Scientist: The target is a dihydroneopterin aldolase/epimerase domain-containing protein from Bacteria candidate phyla: MLTISGIKLYTNIGISEEERKEKREIDADVSIDADNFVDLKEVYSLIKDTVEGSAYTLIEDVAKRLLSVLVDVYKPNTLTVKVRKPNPPIGGRVDYIECELVYRGDTKTPNL

The starting binder is a nanobody, numbered sequentially along its chain: EVQLVESGGGLVQAGGSLRLSCVASGIDIDSRAMAWYRQPPGNERDWVATIFRKSRQYADSVKGRFTVSRDNAKNTLYLQMNSLEPEDTATYYCWDVRHEIWGQGTLVTVSS

Co-folded model of the target and the binder:
């Protein structure tokens, strides 16, 4: 089990087009368990390219995209992705909102 | 606009070799996770190999026989296929993981 925590990312994210004109800071954690070798420098660069190379509406969309890309590249046994957006516009003072997604590759071979 | 164009398919005898090419335009494959998939006649698409940076992953059915590589100067992805078997008969596609874009495919037929 290998984990990269507190990954700082800058991406165009927001519900409106105006919000997506500026890059905003979001954070991510990724935990990966795979049978084959996993180079954390490669994982980090793939995360940066995936998130910072696109625009997103919601942090859920970022998390889903990261999960999909990392599964496709590394074929892991398990993968956990957490994405956080600081200072969310929800009418109150909170540090961040978070989306967590989990992939499990060893749950029974997919029924087609 | 991103385009992927496969070539190098053809008819080959069992035990033979072929090298497939995928020329990309509109993206720089050096920084991308790229994959080869194949679709046998009358069947669904199967994953074959993935390349990202120094990482290579292969389906169990092709390990030791197939090698994925790239030439960044030509923006071209390769699949070297050795010791071909009739079961390798399929249309082969290259795939840009992040853009979810397919090429047109190149047909490989392996005769007994």
């Amino acid at each position: 089990m290998l984990t990269i925590s507190g990954i700082k990312l800058y991406t165009n994210i927001g519900i409106s087009e105006e919000e997506r004109k500026e890059k905003r800071e979001i954070d991510a954690d990724v935990s990966i368990d795979a049978d084959n070798f996993v180079d954390l420098k490669e994982v980090y660069s793939l995360i940066k390219d995936t998130v910072e190379g696109s625009a997103y509406t919601l942090i859920e969309d970022v998390a889903k995209r990261l999960l999909s890309v990392l599964v496709d590249v590394y074929k892991p046994n398990t993968l956990t992705v957490k994405v956080r957006k600081p200072n969310p516009p929800i009418g109150g003072r909170v540090d961040y909102i978070e989306c967590e997604l989990v992939y499990r590759g060893d749950t029974k071979t997919p029924n087609l | 606009e991103v385009q992927l164009v496969e070539s190098g398919g053809g008819l080959v005898q069992a035990g033979g070799s072929l090298r497939l090419s995928c020329v990309a335009s509109g993206i720089d494959i050096d920084s991308r996770a790229m994959a080869w998939y194949r679709q046998p006649p009358g069947n669904e698409r199967d994953w074959v190999a993935t390349i990202f940076r120094k990482s290579r992953q292969y389906a169990d059915s092709v390990k030791g026989r197939f090698t994925v590589s790239r030439d960044n100067a030509k923006n071209t992805l390769y699949l070297q296929m050795n010791s071909l078997e009739p079961e390798d008969t399929a249309t082969y596609y290259c795939w840009d993981v992040r853009h979810e874009i397919w090429g047109q495919g190149t047909l490989v037929t392996v005769s007994s």

Colleague: Every structure and binding outcome we discuss is a computational prediction, not a measurement.

Scientist: Is S31→Y/T50→Y/Q57→N, in the binder's CDR1 and CDR2, likely to hurt the interaction?

Colleague: Yes, it is predicted to hurt. The design adds two bulky aromatic rings and shortens an amide side chain, but neither it nor the starting binder can be placed reliably on the target, so contacts offer no explanation. The starting sequence remains the parent.

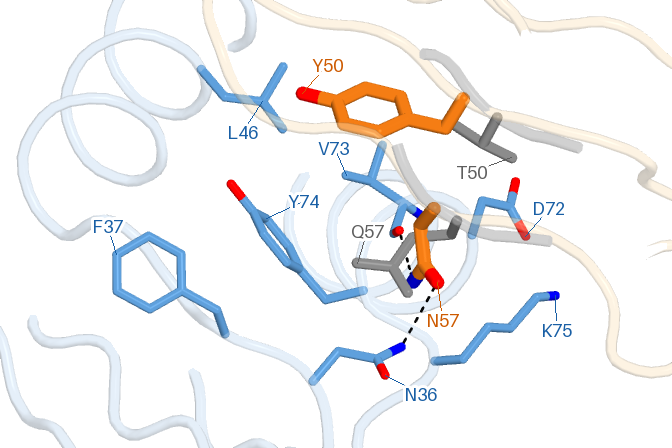
Q57→N and T50→Y near target N36, V73, Y74 and K75, with old side chains gray, new ones orange and target residues blue. The close-ups each come from a single predicted structure, whose polar contacts are dashed; the text counts only contacts that most of the models share.

Scientist: Does R98→W, in CDR3, push affinity up or down?

Colleague: Neither direction, according to the prediction. Trading a positive charge for a large aromatic ring leaves the binding mode just as uncertain, and the parent is unchanged.

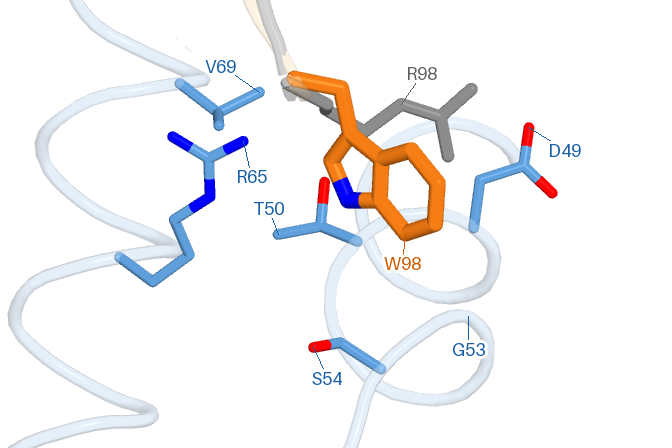
R98→W with target D49, T50, R65 and V69.

Scientist: True or false: S55→A, in CDR2, weakens binding.

Colleague: True, predicted binding is weaker. Alanine lacks serine's hydroxyl, so a hydrogen bond may be lost, though without a dependable pose that is only a guess. Serine stays.

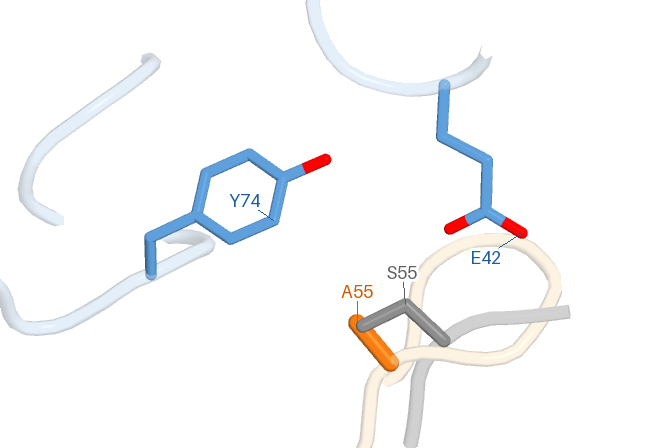
S55→A beside target E42 and Y74.

Scientist: Would T50→V, also in the binder's CDR2, hurt the interaction?

Colleague: No, it is predicted to help greatly. The binder now settles into a well-defined pose, with V50 against target V73. Valine is about the size of threonine but has a methyl in place of the hydroxyl, which probably suits that hydrophobic neighbor better. This design becomes the parent.

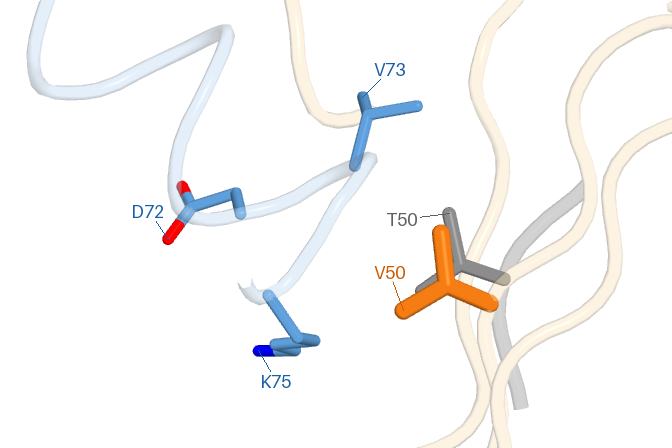
T50→V with target D72, V73 and K75.

Scientist: Which way does F52→Y/S55→T/V97→I, spanning CDR2 and CDR3, move affinity?

Colleague: Up, in the prediction. Y52 lies against target E42, L46 and V73, as phenylalanine does. T55 keeps serine's hydrogen bond to target E42, adds a backbone bond to it and touches target Y74. I97 exchanges contact with target V69 for D72 and gains a backbone hydrogen bond to target R65. Binder Q57 also bonds to the backbone of target Y74. No single mutation can take the credit, and all three carry forward.

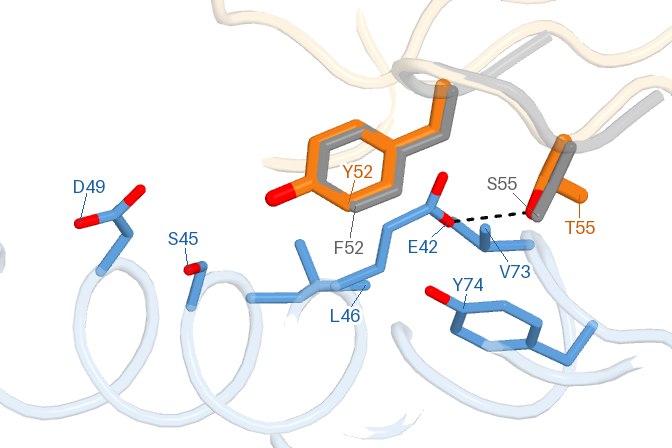
F52→Y and S55→T with target E42, L46, V73 and Y74.

Scientist: True or false: I97→L makes this a weaker binder.

Colleague: False; modelled binding barely shifts. Leucine, an isomer of isoleucine, keeps the backbone bond to target R65 and the contact with D72. Binder R98 gains a hydrogen bond to the backbone of target G53 but stops resting on D49. The parent keeps I97.

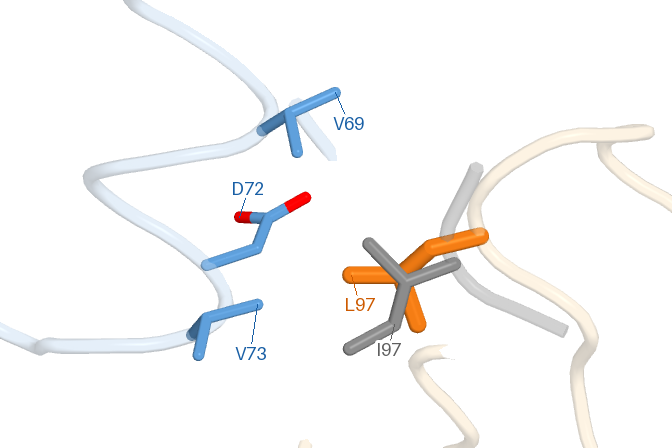
I97→L beside target V69, D72 and V73.

Scientist: Is Y52→L likely to harm the interaction?

Colleague: Yes, the predicted harm is large. Tyrosine spans target E42, L46 and V73, whereas with leucine the binder has no reliable placement. A broad ring may cover this surface in a way that a branched hydrophobic chain cannot. Y52 stays.

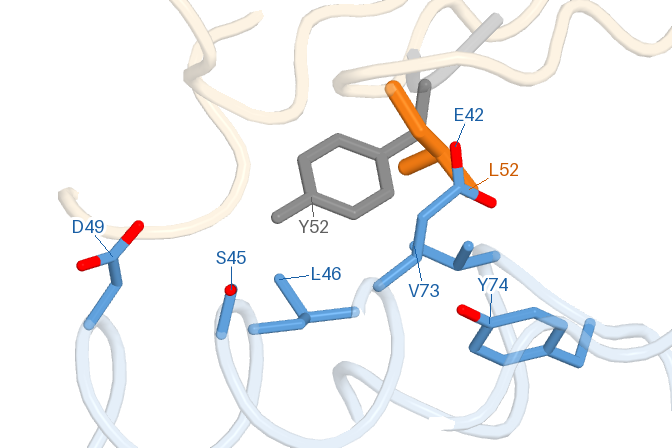
Y52→L with target E42, L46 and V73.

Scientist: Does T55→I/I97→P/R98→V send affinity up or down?

Colleague: Far down, as computed. I55 still touches target Y74 but loses both the side-chain and backbone hydrogen bonds to E42. P97 keeps the backbone bond to target R65 but leaves D72. V98 only grazes the target, where arginine bonds to D49 and R65.

Binder K54 and Q57 also lose bonds to target E42 and N36, respectively, while Y52 and Q57 find new ones to the target backbone. The blame can't be assigned to one mutation, and the parent stands.

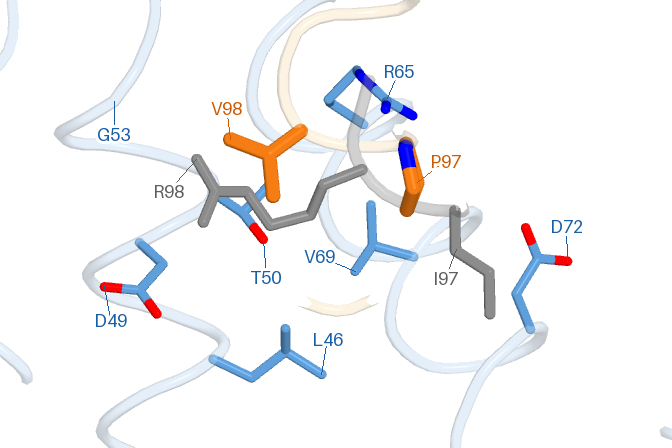
R98→V and I97→P with target D49, R65, V69 and D72.

Scientist: True or false: R98→V alone weakens binding.

Colleague: False, it is predicted to bind more strongly. Valine keeps the backbone hydrogen bond to target R65 while giving up arginine's packing and hydrogen bond with target D49. Those contacts don't explain the gain, though removing a positive charge near R65 may help. It also suggests that the previous loss involves T55→I, I97→P or the combination. This is the new parent.

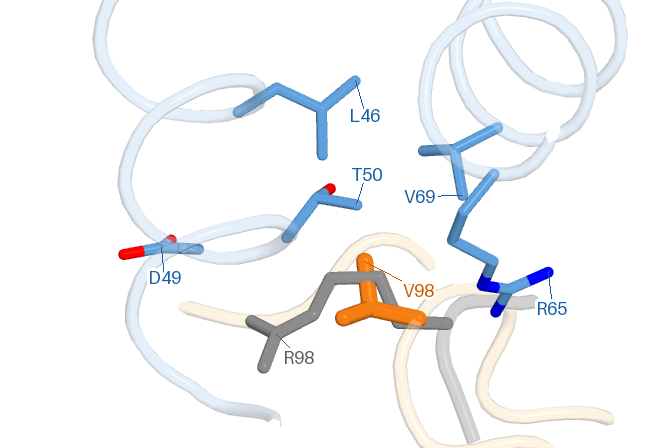
R98→V with target L46, D49, R65 and V69.

Scientist: Should I expect K54→N, in CDR2, to hurt?

Colleague: No, the modelled interaction stays about the same. Asparagine loses lysine's salt bridge to target D39 but preserves the backbone bond to E42, so that salt bridge seems to contribute little. The parent retains K54.

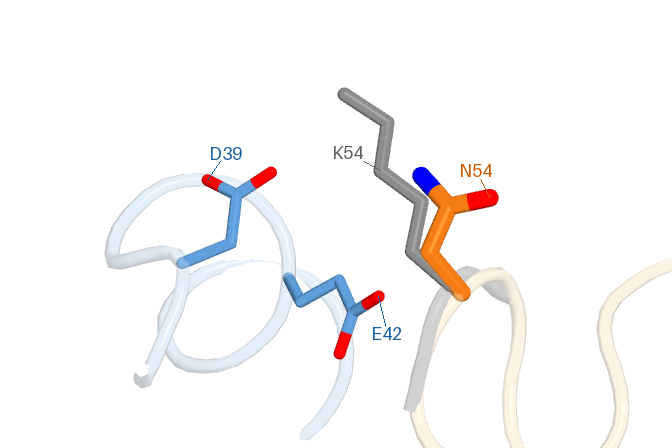
K54→N beside target D39 and E42.

Scientist: Does S31→T/Y52→D/R53→N, across CDR1 and CDR2, raise or lower affinity?

Colleague: It lowers predicted affinity sharply, and the pose becomes uncertain. In the parent, S31 hardly reaches target D49, and R53 leans on target E42. Y52 covers target E42, L46 and V73 and bonds to the L46 backbone. Losing the ring and making the loop more negative beside a glutamate are plausible causes, but this design doesn't separate them. None of it is kept.

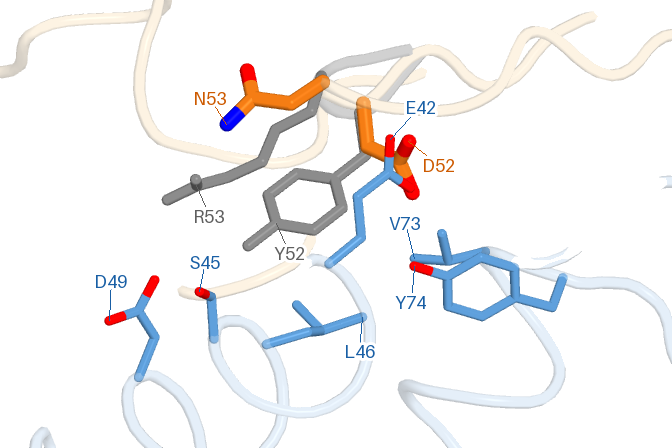
Y52→D and R53→N laid onto the parent's pose, with target E42, L46, D49 and V73.

Scientist: True or false: V98→D gives a weaker binder.

Colleague: True, it is expected to be weaker. Aspartate keeps the backbone bond to target R65 and even adds a salt bridge to it, while binder K54 loses its bridge to target D39. Perhaps the new pairing doesn't repay the cost of stripping water from a carboxylate near target D49. V98 stays.

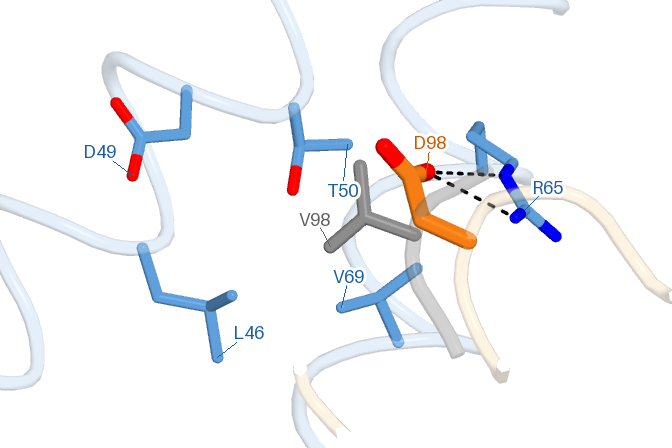
V98→D with target D49, R65 and V69.

Scientist: Is K54→R likely to damage the interaction?

Colleague: No, the prediction is essentially unchanged. Arginine preserves the positive charge, the salt bridge to target D39 and the backbone bond to E42. It offers nothing extra, so lysine remains.

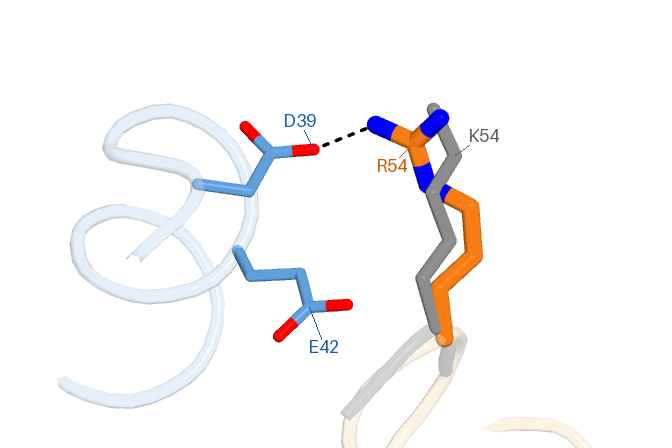
K54→R beside target D39 and E42.

Scientist: Does reverting with I97→V move affinity up or down?

Colleague: Neither way, as modelled. Valine is one carbon smaller but, like isoleucine in the current parent, touches target V69 and D72 and makes the backbone bond to R65. Binder K54 loses its salt bridge to target D39, again at little apparent cost. The parent keeps I97.

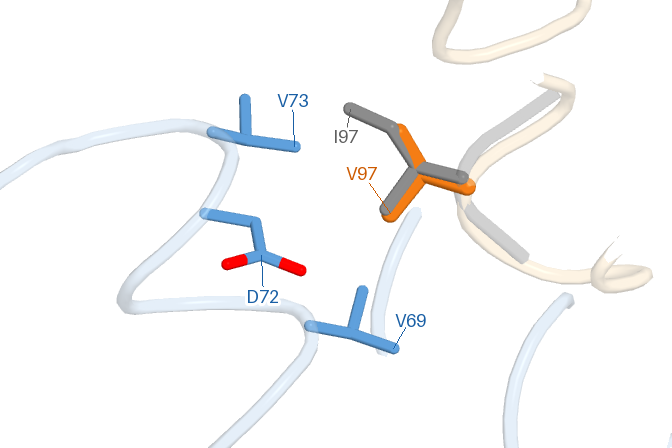
I97→V with target V69, D72 and V73.

Scientist: True or false: A33→V/V50→I/T55→N, in CDR1 and CDR2, weakens binding.

Colleague: True, predicted binding is much weaker. V33 meets target L46 and V73, which alanine scarcely reaches, but I50 shifts from target V73 to D72. N55 keeps a hydrogen bond to target E42 and contact with Y74, adds V73, and loses the backbone bond to E42.

Binder K54 loses its bonds to target D39 and E42, Q57 switches from the backbone of target Y74 to that of V73, and Y52 gains a bond to the target's E42 backbone. The added bulk may displace CDR2, though no one mutation is isolated. The parent is unchanged.

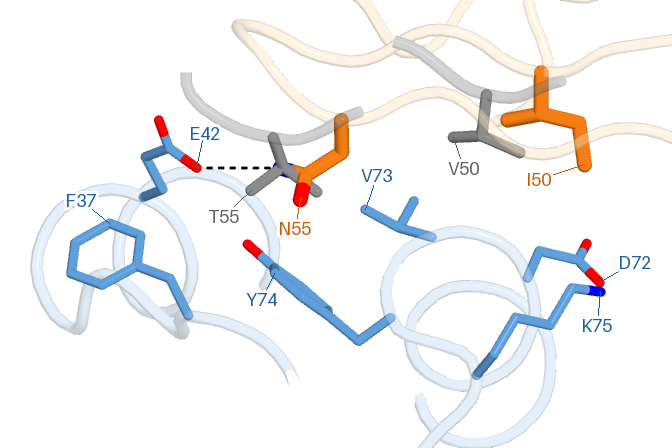
T55→N and V50→I with target E42, D72, V73 and Y74.

Scientist: Would I97→Y hurt the interaction?

Colleague: Yes, severely, in the prediction. Tyrosine keeps the backbone bond to target R65 and the contact with D72, and adds a hydrogen bond to D72, but it loses V69. Binder T55 and V98 pick up contacts with target V73 and D49, respectively, and the salt bridge to target D39 goes. Since valine, leucine and isoleucine all fare similarly here, the ring is probably too large. I97 stays.

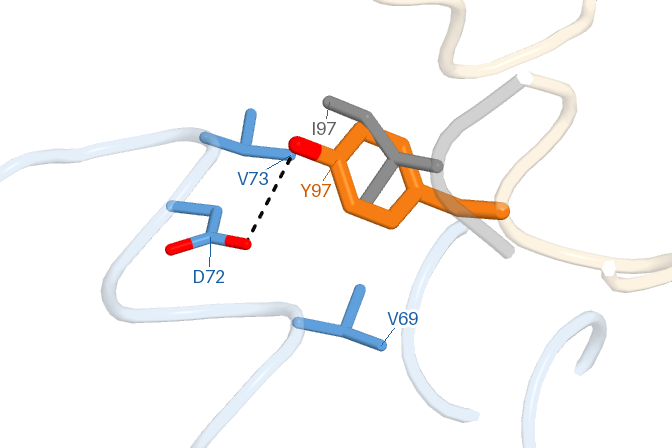
I97→Y beside target V69, D72 and V73.

Scientist: Which way does V98→F push affinity?

Colleague: Down, as computed. Phenylalanine retains the backbone bond to target R65 and adds packing against L46, D49 and V69, so the contacts alone don't explain the loss. The ring may crowd a space that valine fits comfortably. The parent keeps V98.

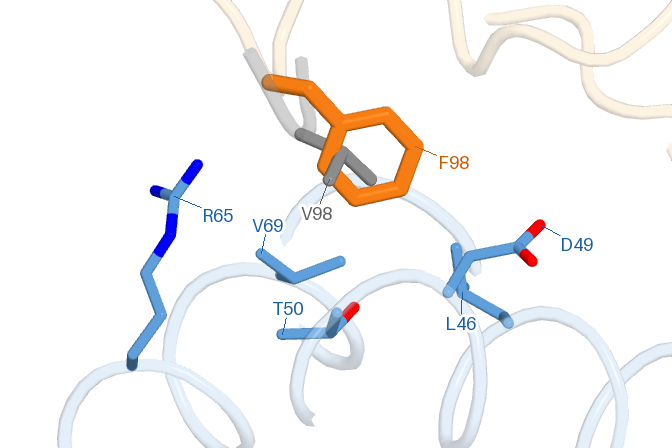
V98→F with target L46, D49, R65 and V69.

Scientist: True or false: Y52→D on its own weakens binding.

Colleague: True, it is predicted to be weaker. Aspartate still touches target E42 but puts a negative charge beside it, and loses tyrosine's packing with target L46 and V73 and its bond to the L46 backbone. Binder R53 gains a backbone bond to target E42, and K54 settles against target D39, apparently without making up for the missing ring and likely repulsion. Y52 is retained.

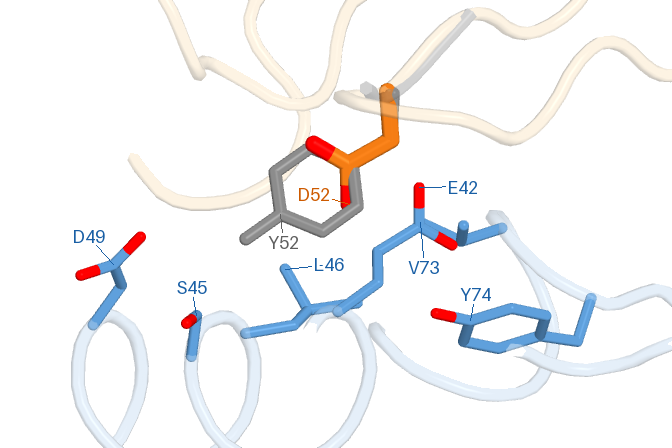
Y52→D with target E42, L46 and V73.

Scientist: Which design is best overall?

Colleague: The one carrying T50→V/F52→Y/S55→T/V97→I/R98→V. It has a confidently modelled interface and is predicted to bind far better than the start: EVQLVESGGGLVQAGGSLRLSCVASGIDIDSRAMAWYRQPPGNERDWVAVIYRKTRQYADSVKGRFTVSRDNAKNTLYLQMNSLEPEDTATYYCWDIVHEIWGQGTLVTVSS

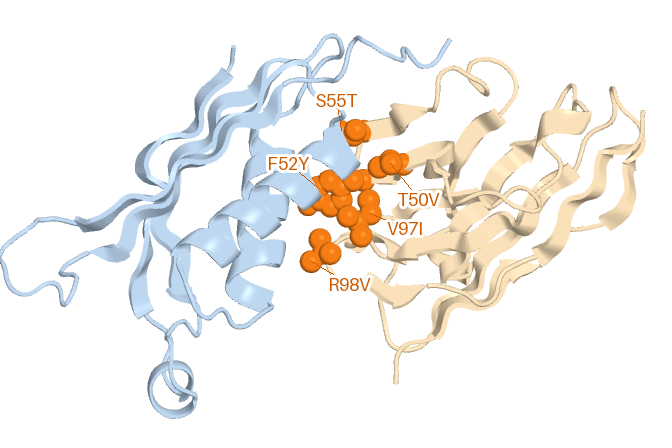
The whole final complex, with the target pale blue, the binder pale orange and side chains that differ from the start as orange spheres.

Scientist: What does this target want from a binder?

Colleague: The predictions favor a CDR2 that covers target L46 and V73 and hydrogen bonds to E42. That means valine at binder position 50, the clearest single gain, an aromatic ring at 52 and probably a small hydroxyl side chain at 55. Position 54 accepts lysine, arginine or asparagine, all keeping the backbone bond to target E42.

In CDR3, they favor aliphatic side chains, with valine, isoleucine or leucine at 97 and valine at 98, both positions making backbone bonds to target R65. Around these, binder E100 pairs with target R65, framework W47 rests on target K75, R53 leans on target E42, and Q57 bonds to target N36 and Y74, though their individual contributions are untested.

They disfavor leucine or aspartate at 52, tyrosine at 97, and aspartate or phenylalanine in place of V98. An added salt bridge or broader contact can accompany weaker predicted binding, so the safer choice in CDR3 is a compact, nonpolar side chain.